# Nanobody side-chain swaps against ribosomal protein bS20

The target is small ribosomal subunit protein bS20 from an Acidobacteriota bacterium.

Target sequence: MANIKSAAKKARRDVKARLRNRGSRSSLKTQLKSFDALILSGNRAEALKLLPAIFGLVDRAQKTGLIHKNAANRKKSRLSIKVKKLK

Starting nanobody, numbered sequentially along the chain: QVQLQESGGGLEQPGGSLRLSCATSGVTSGIVVTGWYRQAPGKQRELVATFSSGGITNYADFVEGRFTISRDNAKNTVYLQMNGLRPEDTAVYYCHALRVDYRRGLIYNYWGQGTQVTVSS

Predicted structure:
């Protein structure tokens, strides 16, 4: 039986779950933006060193349902190209 | 954890010079880029210059050779020598740092509170 108290608790839980997922995507987006800043600084050695960890971040986001497999693969491909273009 | 303290801003005449300083304190291991951004009233914040841990420097096109970024490792301080100042250089200048935590694979951004540079017309 869905009473007013039970319905309110479910609504609060649903909002909390949505905010948690949004926060996780913002953290991923922030991390990718920060990695782009590292690339922009021209530090090829540090970008190469960090690239496996950034791939791990994207892979974990895929596994937890934050992004689709095709989006994850595209992000990793584009990141590799950016790093390869550094001199 | 990481604190950035800017200094050296002020009022200058066109063609004048200023030297900005950014002292880094706290957990400084893993800082791989330190640099300067600026923001003029009503404009978006824009990159000015970066100094990477490998000694690599990068400058925005509008710098046109007038500014030089450098680092004193003993003082954990990055400098921006600003020569040939123009009225359009008027802005708040922010120190920025990227710190990498290799164990977590995370990049952390740190910002100073800013220092005002004003170039009178």
């Amino acid at each position: 039986m869905a009473n007013i108290k039970s319905a309110a608790k479910k609504a609060r839980r649903d909002v909390k779950a949505r905010l948690r997922n949004r926060g996780s995507r913002s953290s991923l987006k922030t991390q990718l933006k920060s990695f782009d800043a590292l690339i922009l600084s021209g530090n090829r050695a540090e970008a190469l060193k960090l690239l496996p960890a950034i791939f791990g971040l994207v892979d974990r986001a895929q596994k937890t349902g934050l992004i689709h497999k095709n989006a994850a693969n595209r992000k990793k491909s584009r990141l590799s190209i950016k790093v390869k273009k550094l001199k | 954890q990481v604190q950035l303290q800017e200094s050296g801003g002020g009022l200058e005449q066109p063609g004048g010079s200023l030297r900005l300083s950014c002292a880094t304190s706290g957990v400084t291991s893993g800082i791989v880029v330190t640099g300067w951004y600026r923001q003029a009233p009503g404009k978006q914040r824009e990159l000015v210059a970066t100094f990477s841990s490998g000694g690599i420097t990068n400058y925005a096109d509008f710098v046109e050779g007038r500014f030089t970024i450098s680092r004193d490792n003993a003082k954990n301080t990055v400098y921006l020598q600003m020569n040939g100042l123009r009225p359009e250089d008027t802005a708040v200048y922010y120190c920025h740092a990227l710190r990498v935590d290799y164990r977590r694979g995370l990049i952390y951004n740190y910002w100073g509170q800013g220092t005002q540079v004003t170039v009178s017309s």

All structures and binding outcomes here are predictions from modeled interfaces, not measurements.

## Step 1. G54F

The starting design is the first template, and its CDR2 residue G54 only grazes target N43. Checked in silico, G54F looks like a downgrade. The phenyl ring reaches target A45 and E46, but binder S52 loses its hydrogen bonds to target S41, and binder S53 its bond to target N43. The bulk probably displaces the loop's polar contacts. The template keeps G54.

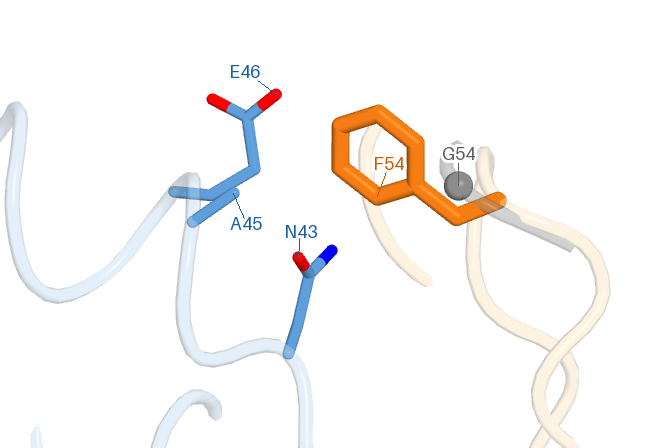
G54F beside target N43, A45 and E46, with the old side chain gray, the new one orange and target residues blue. These views use one predicted model apiece and draw its polar contacts as dashes; the text counts only contacts that most of the models share.

## Step 2. S53Y

Binder S53, in CDR2, hydrogen-bonds to target N43. With S53Y, the predicted hold on the target is essentially unchanged. The tyrosine gives up that bond and only brushes target N43 and E46, which suggests that the serine's bond contributes little. The swap is not kept.

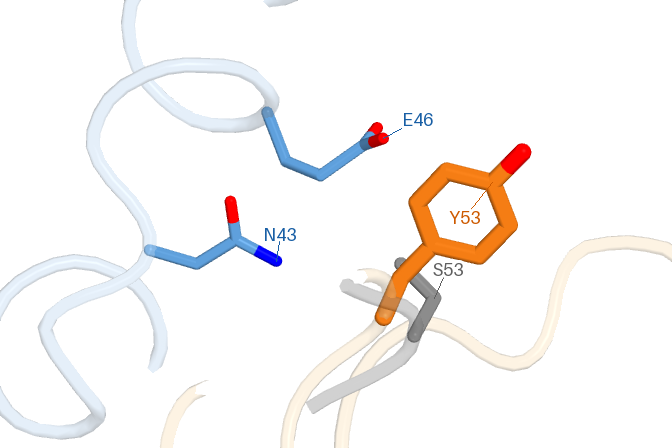
S53Y with target N43 and E46.

## Step 3. L106S

In CDR3, binder L106 rests against target Q31. L106S weakens the modeled interaction. Serine hardly reaches Q31, so the likely cost is the surface that the longer, nonpolar leucine covers on this helix. L106 stays.

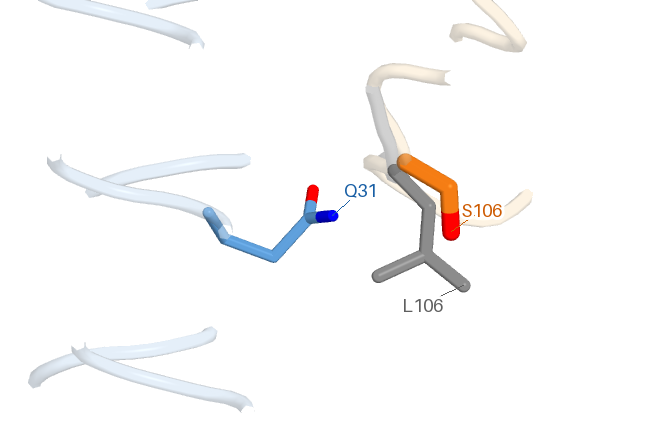
L106S with target Q31.

## Step 4. S52T

Binder S52, in CDR2, hydrogen-bonds to both the backbone and side chain of target S41 and lies against target N43. The S52T variant is predicted to bind about equally well. Threonine retains only the N43 contact, and binder S53 and I56 lose their contacts with target N43 and G42. Binder T50 picks up a bond to the target S41 backbone, which may compensate. The template is unchanged.

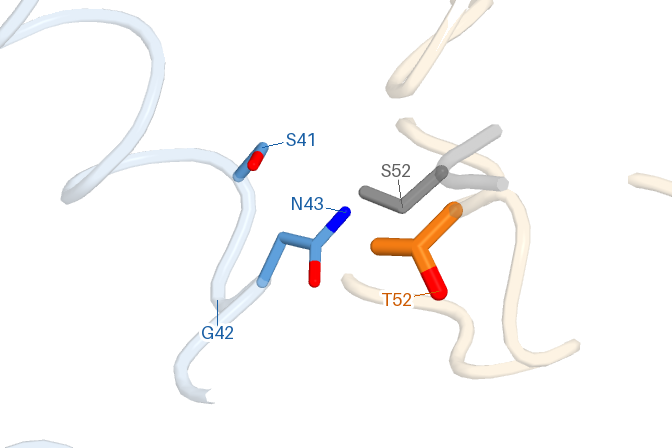
S52T with target S41, G42 and N43.

## Step 5. V33I and G54F

Binder V33, in CDR1, sits against target S41, while binder G54 skims target N43. Checked in silico, V33I with G54F looks like a step down. I33 extends to target L38 as well as S41, and F54 meets target N43 and E46, but binder S52 loses its hold on target S41 and N43. The resemblance to step 1 points to the phenylalanine, although V33I is not tested alone. Neither swap is kept.

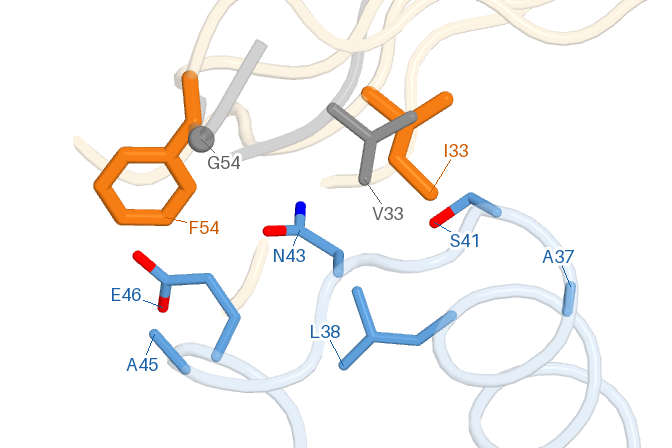
V33I and G54F with target A37, L38, S41, N43, A45 and E46.

## Step 6. S52N

S52N replaces the CDR2 serine that bonds to target S41 and touches target N43. With this swap, the predicted hold tightens. Asparagine keeps only the bond to the S41 backbone. Binder S53 and Y102 lose their hydrogen bonds to target N43 and E46, and binder I56 leaves target G42. The longer amide may fit this helix end better than serine or threonine, but the contacts do not explain the gain. S52N enters the template.

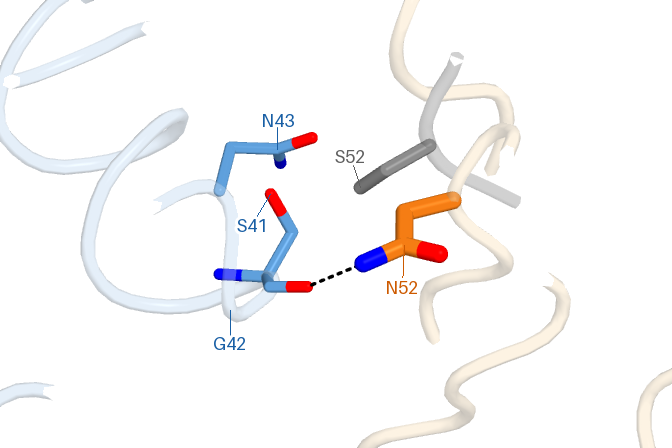
S52N with target S41, G42 and N43.

## Step 7. G105N

Binder G105, in CDR3, makes only glancing contact with target Q31, L50 and A53. G105N leaves the modeled interaction much as it is. Asparagine settles against target L50 and A53, while binder Y102 comes off L50, so one contact may simply replace another. Glycine stays.

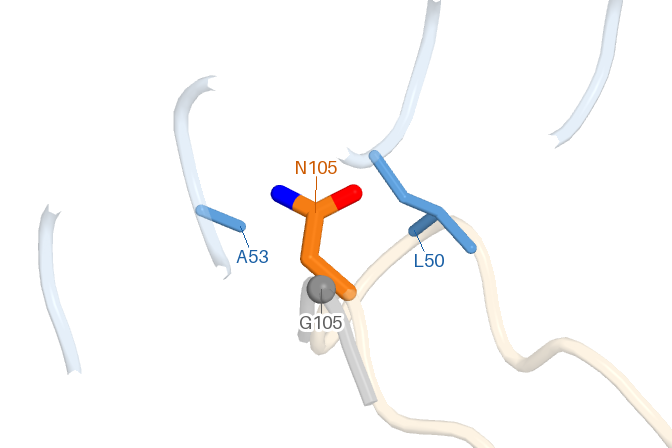
G105N with target L50 and A53.

## Step 8. V100I and G105V

In CDR3, binder V100 contacts target L50, and binder G105 lies at the fringe of target Q31, L50 and A53. The variant carrying V100I and G105V is predicted to bind far worse. I100 adds target L38, V105 meets target A53, and binder N52 and Y102 gain bonds to target N43 and E46. However, binder N58 loses its bond to the target L40 backbone. The extra branched bulk may shift the pose, though neither swap can be blamed individually. Both are dropped.

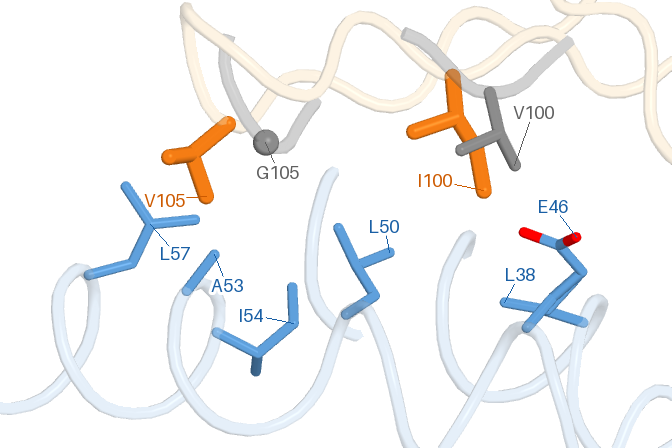
V100I and G105V with target L38, E46, L50, A53, I54 and L57.

## Step 9. L98Y

Binder L98, in CDR3, covers the nonpolar target residues A37 and L38. In silico, L98Y comes out as a downgrade. Tyrosine keeps both contacts and adds target S34, and binder I107 reaches target L38, but the bond from binder N58 to the target L40 backbone disappears. The ring may be too large to let the rest of the interface seat properly. L98 remains.

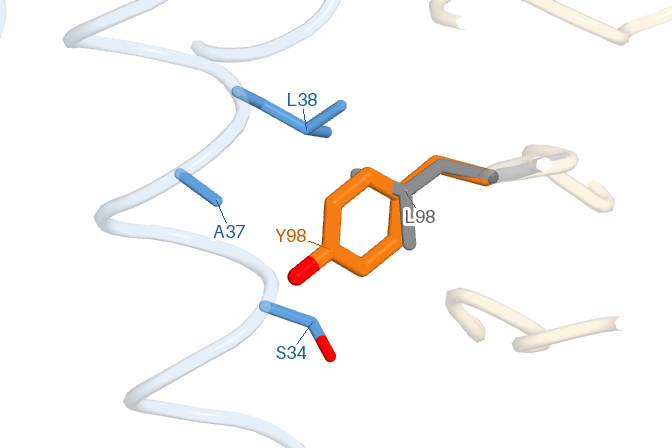
L98Y with target S34, A37 and L38, the old binder laid onto the new pose.

## Step 10. N109Q

Binder N109, in CDR3, hydrogen-bonds to target S34. With N109Q, the modeled grip on the target tightens. Glutamine keeps the bond and, being a methylene longer, also leans against S34. Elsewhere, the binder V32 backbone bonds to target N43, and framework L47 meets target L40. Binder T50 takes over the bond to the target S41 backbone from binder N52, and binder Y102 leaves target L50. The extra reach plausibly allows better overall seating. N109Q joins S52N in the template.

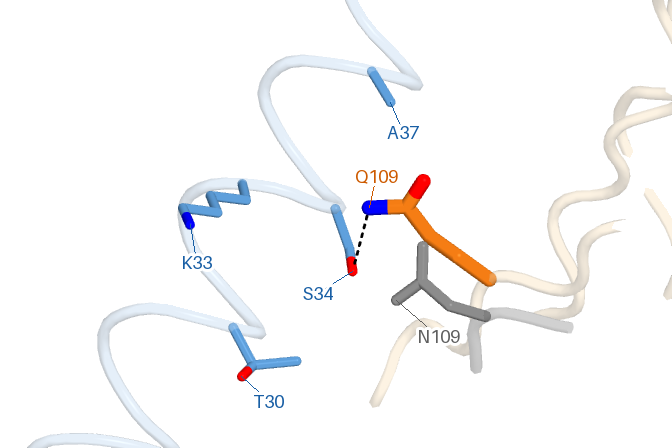
N109Q with target T30, K33, S34 and A37.

## Step 11. L98V

L98V shortens the binder side chain that covers target A37 and L38. The swap weakens the predicted interaction. Valine scarcely reaches L38, and binder N58 loses its contacts with target L40 and S41. Binder Y102, I107 and Q109 gain contacts with target L50, S34 and A37, respectively, but these apparently cannot make up for an underfilled patch. The template retains leucine.

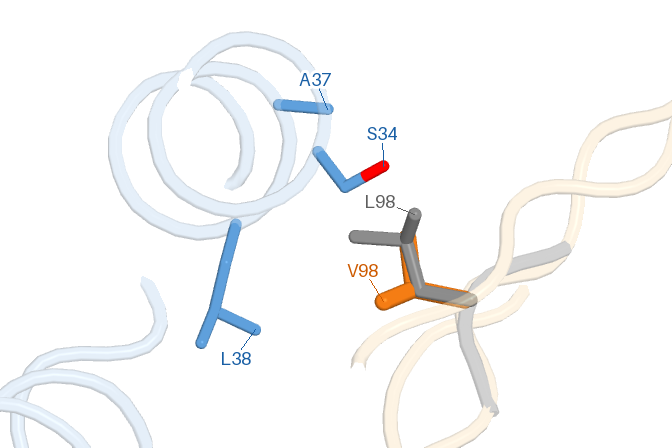
L98V with target S34, A37 and L38.

## Step 12. Y102R

Binder Y102, in CDR3, hydrogen-bonds to target E46 and lies along E46 and K49. The Y102R variant is expected to bind about as well as the template. Arginine forms a salt bridge with target E46 but brings its positive charge close to target K49, so attraction and repulsion may roughly cancel. Tyrosine stays.

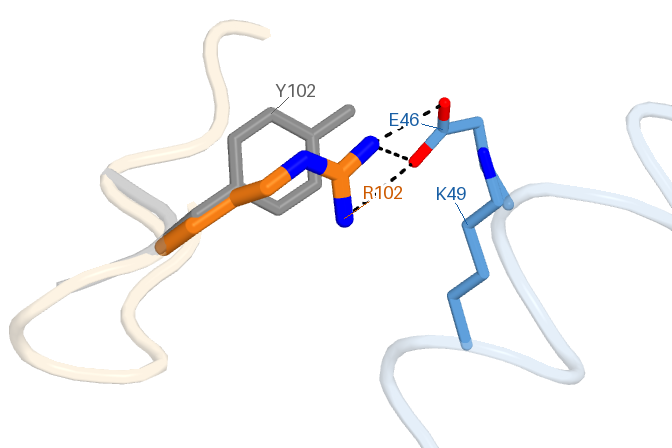
Y102R with target E46 and K49.

## Step 13. G105S

G105S adds a small polar side chain where the binder glycine skirts target Q31, L50 and A53. Checked in silico, it looks like a wash. Serine makes only faint contact with target Q31 and A53. Together with step 7, this suggests that the position accepts modest polar side chains without profiting from them. The swap is not kept.

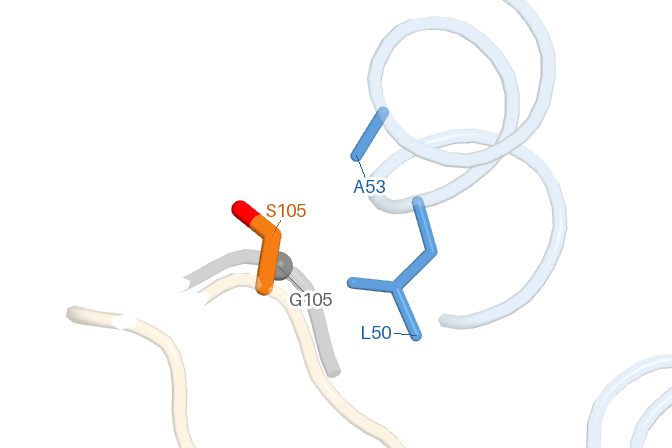
G105S with target L50 and A53.

## Step 14. T50I

Binder T50, in CDR2, touches target S41 and hydrogen-bonds to its backbone. With T50I, the predicted hold loosens. Isoleucine contacts target L40 and S41 but has no hydroxyl to make the bond. Binder N52 and S53 regain bonds to target S41 and N43, while binder V32 loses its bond to N43 and binder N58 leaves S41. A small polar group probably suits this helix end better than added hydrocarbon. T50 stays.

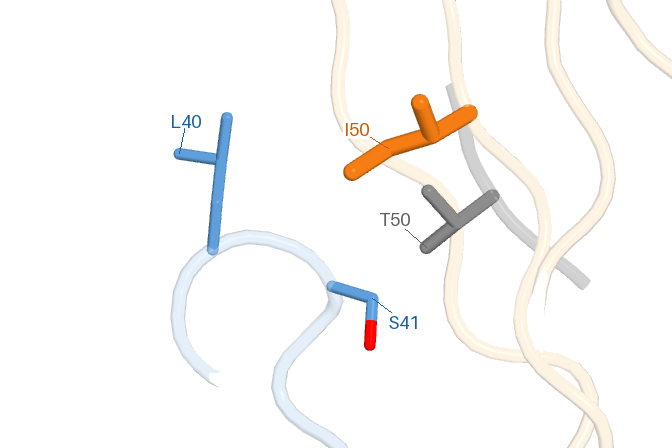
T50I with target L40 and S41.

## Step 15. L98F

L98F puts a phenyl ring in place of the binder leucine over target A37 and L38. It weakens the modeled interaction. Phenylalanine keeps both contacts and binder Y102 regains target L50, but binder V32, V33 and L47 lose their contacts with target N43, S41 and L40, respectively. As with tyrosine, a ring here seems to push other parts of the binder away. The swap is discarded.

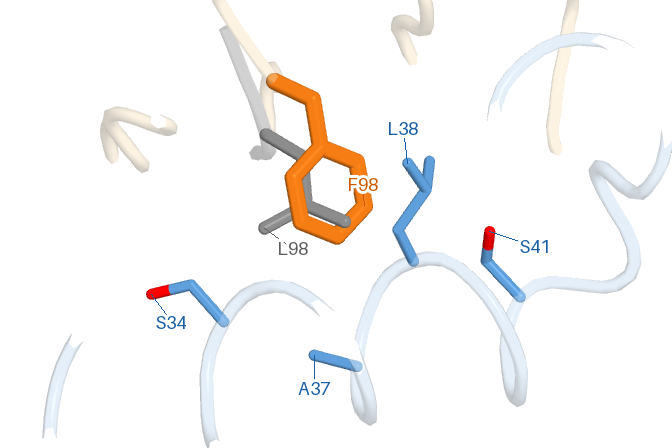
L98F with target S34, A37, L38 and S41.

## Step 16. Y102I and L106A

In CDR3, binder Y102 bonds to target E46 and flanks target K49, while binder L106 rests on target Q31. The variant with Y102I and L106A is predicted to bind far worse. I102 contacts target K49 and L50 but cannot bond to E46, and A106 leaves Q31 and only grazes L50. Binder V32, T50 and N58 lose their bonds to target N43, S41 and L40, although binder N52 regains one to S41. Step 3 suggests that shortening L106 contributes, but the two effects are not separated. Neither swap is kept.

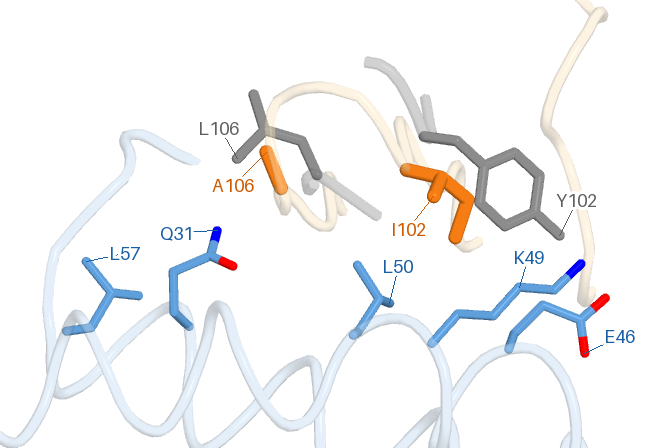
Y102I and L106A with target Q31, E46, K49, L50 and L57.

## Step 17. V33T and L98I

Binder V33, in CDR1, touches target S41, and binder L98, in CDR3, covers target A37 and L38. Checked in silico, V33T with L98I looks like an upgrade. Threonine, similar in shape to valine, keeps the S41 contact and adds a hydrogen bond to target N43. Isoleucine, the same size as leucine, still covers A37 and L38. The new bond is a plausible cause, but neither swap is tested alone. Both enter the template.

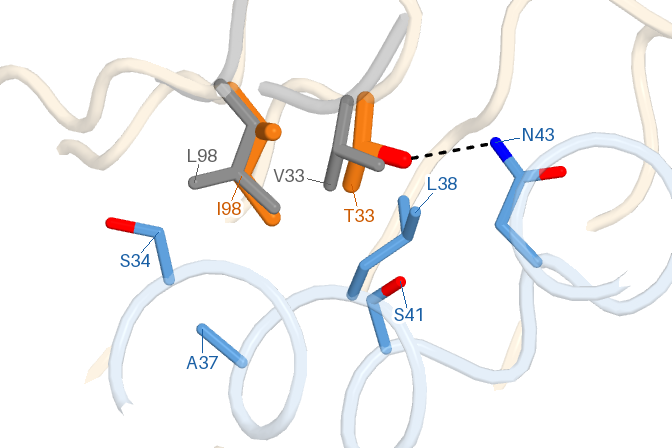
V33T and L98I with target S34, A37, L38, S41 and N43.

## The best design

The best design carries V33T, S52N, L98I and N109Q. It is predicted to bind far better than the starting nanobody, and its interface is modeled with confidence.

Final sequence: QVQLQESGGGLEQPGGSLRLSCATSGVTSGIVTTGWYRQAPGKQRELVATFNSGGITNYADFVEGRFTISRDNAKNTVYLQMNGLRPEDTAVYYCHAIRVDYRRGLIYQYWGQGTQVTVSS

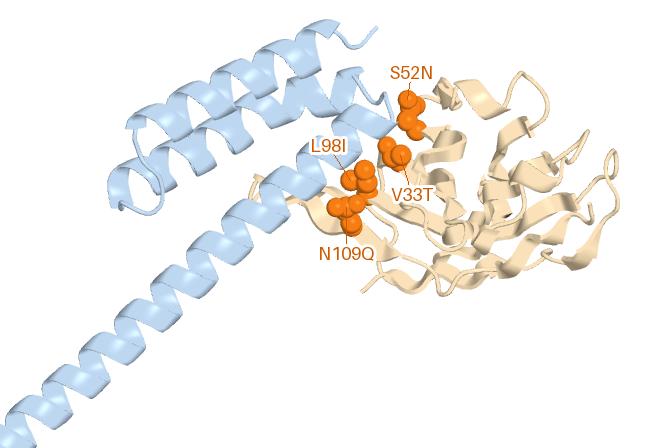
The final complex, with the target pale blue, the binder pale orange and side chains that differ from the start as orange spheres.

## What this target wants from a binder

Along the target helices, the predictions favor medium-sized aliphatic side chains from CDR3. Target A37 and L38 suit leucine or isoleucine at binder position 98, where valine appears too short and aromatic rings too large. Binder V100 and I107 cover target L50, and I107 also contacts target S34 and F35 and bonds through its backbone to target Q31. Leucine is preferred to serine at binder position 106, beside Q31, and glutamine to asparagine at 109, beside S34.

Around target L40 to N43, where a helix ends in a loop, the models favor compact polar groups. Binder T50 and N58 bond to the target backbone at S41 and L40, while binder T33 and the V32 backbone bond to target N43. Asparagine is the preferred residue tested at binder position 52, and framework Y37 and L47 cover target L40. Next to target E46 and K49, tyrosine and arginine serve about equally at binder position 102, both offering E46 a polar partner.

The predictions disfavor phenylalanine at binder position 54, isoleucine at 50, V100I combined with G105V, and Y102I combined with L106A. Tyrosine at 53 and small polar residues at 105 bring no modeled benefit. Added local contact often comes with a lost hydrogen bond elsewhere, and the bond from binder N58 to the target L40 backbone is lost in several variants predicted to bind worse.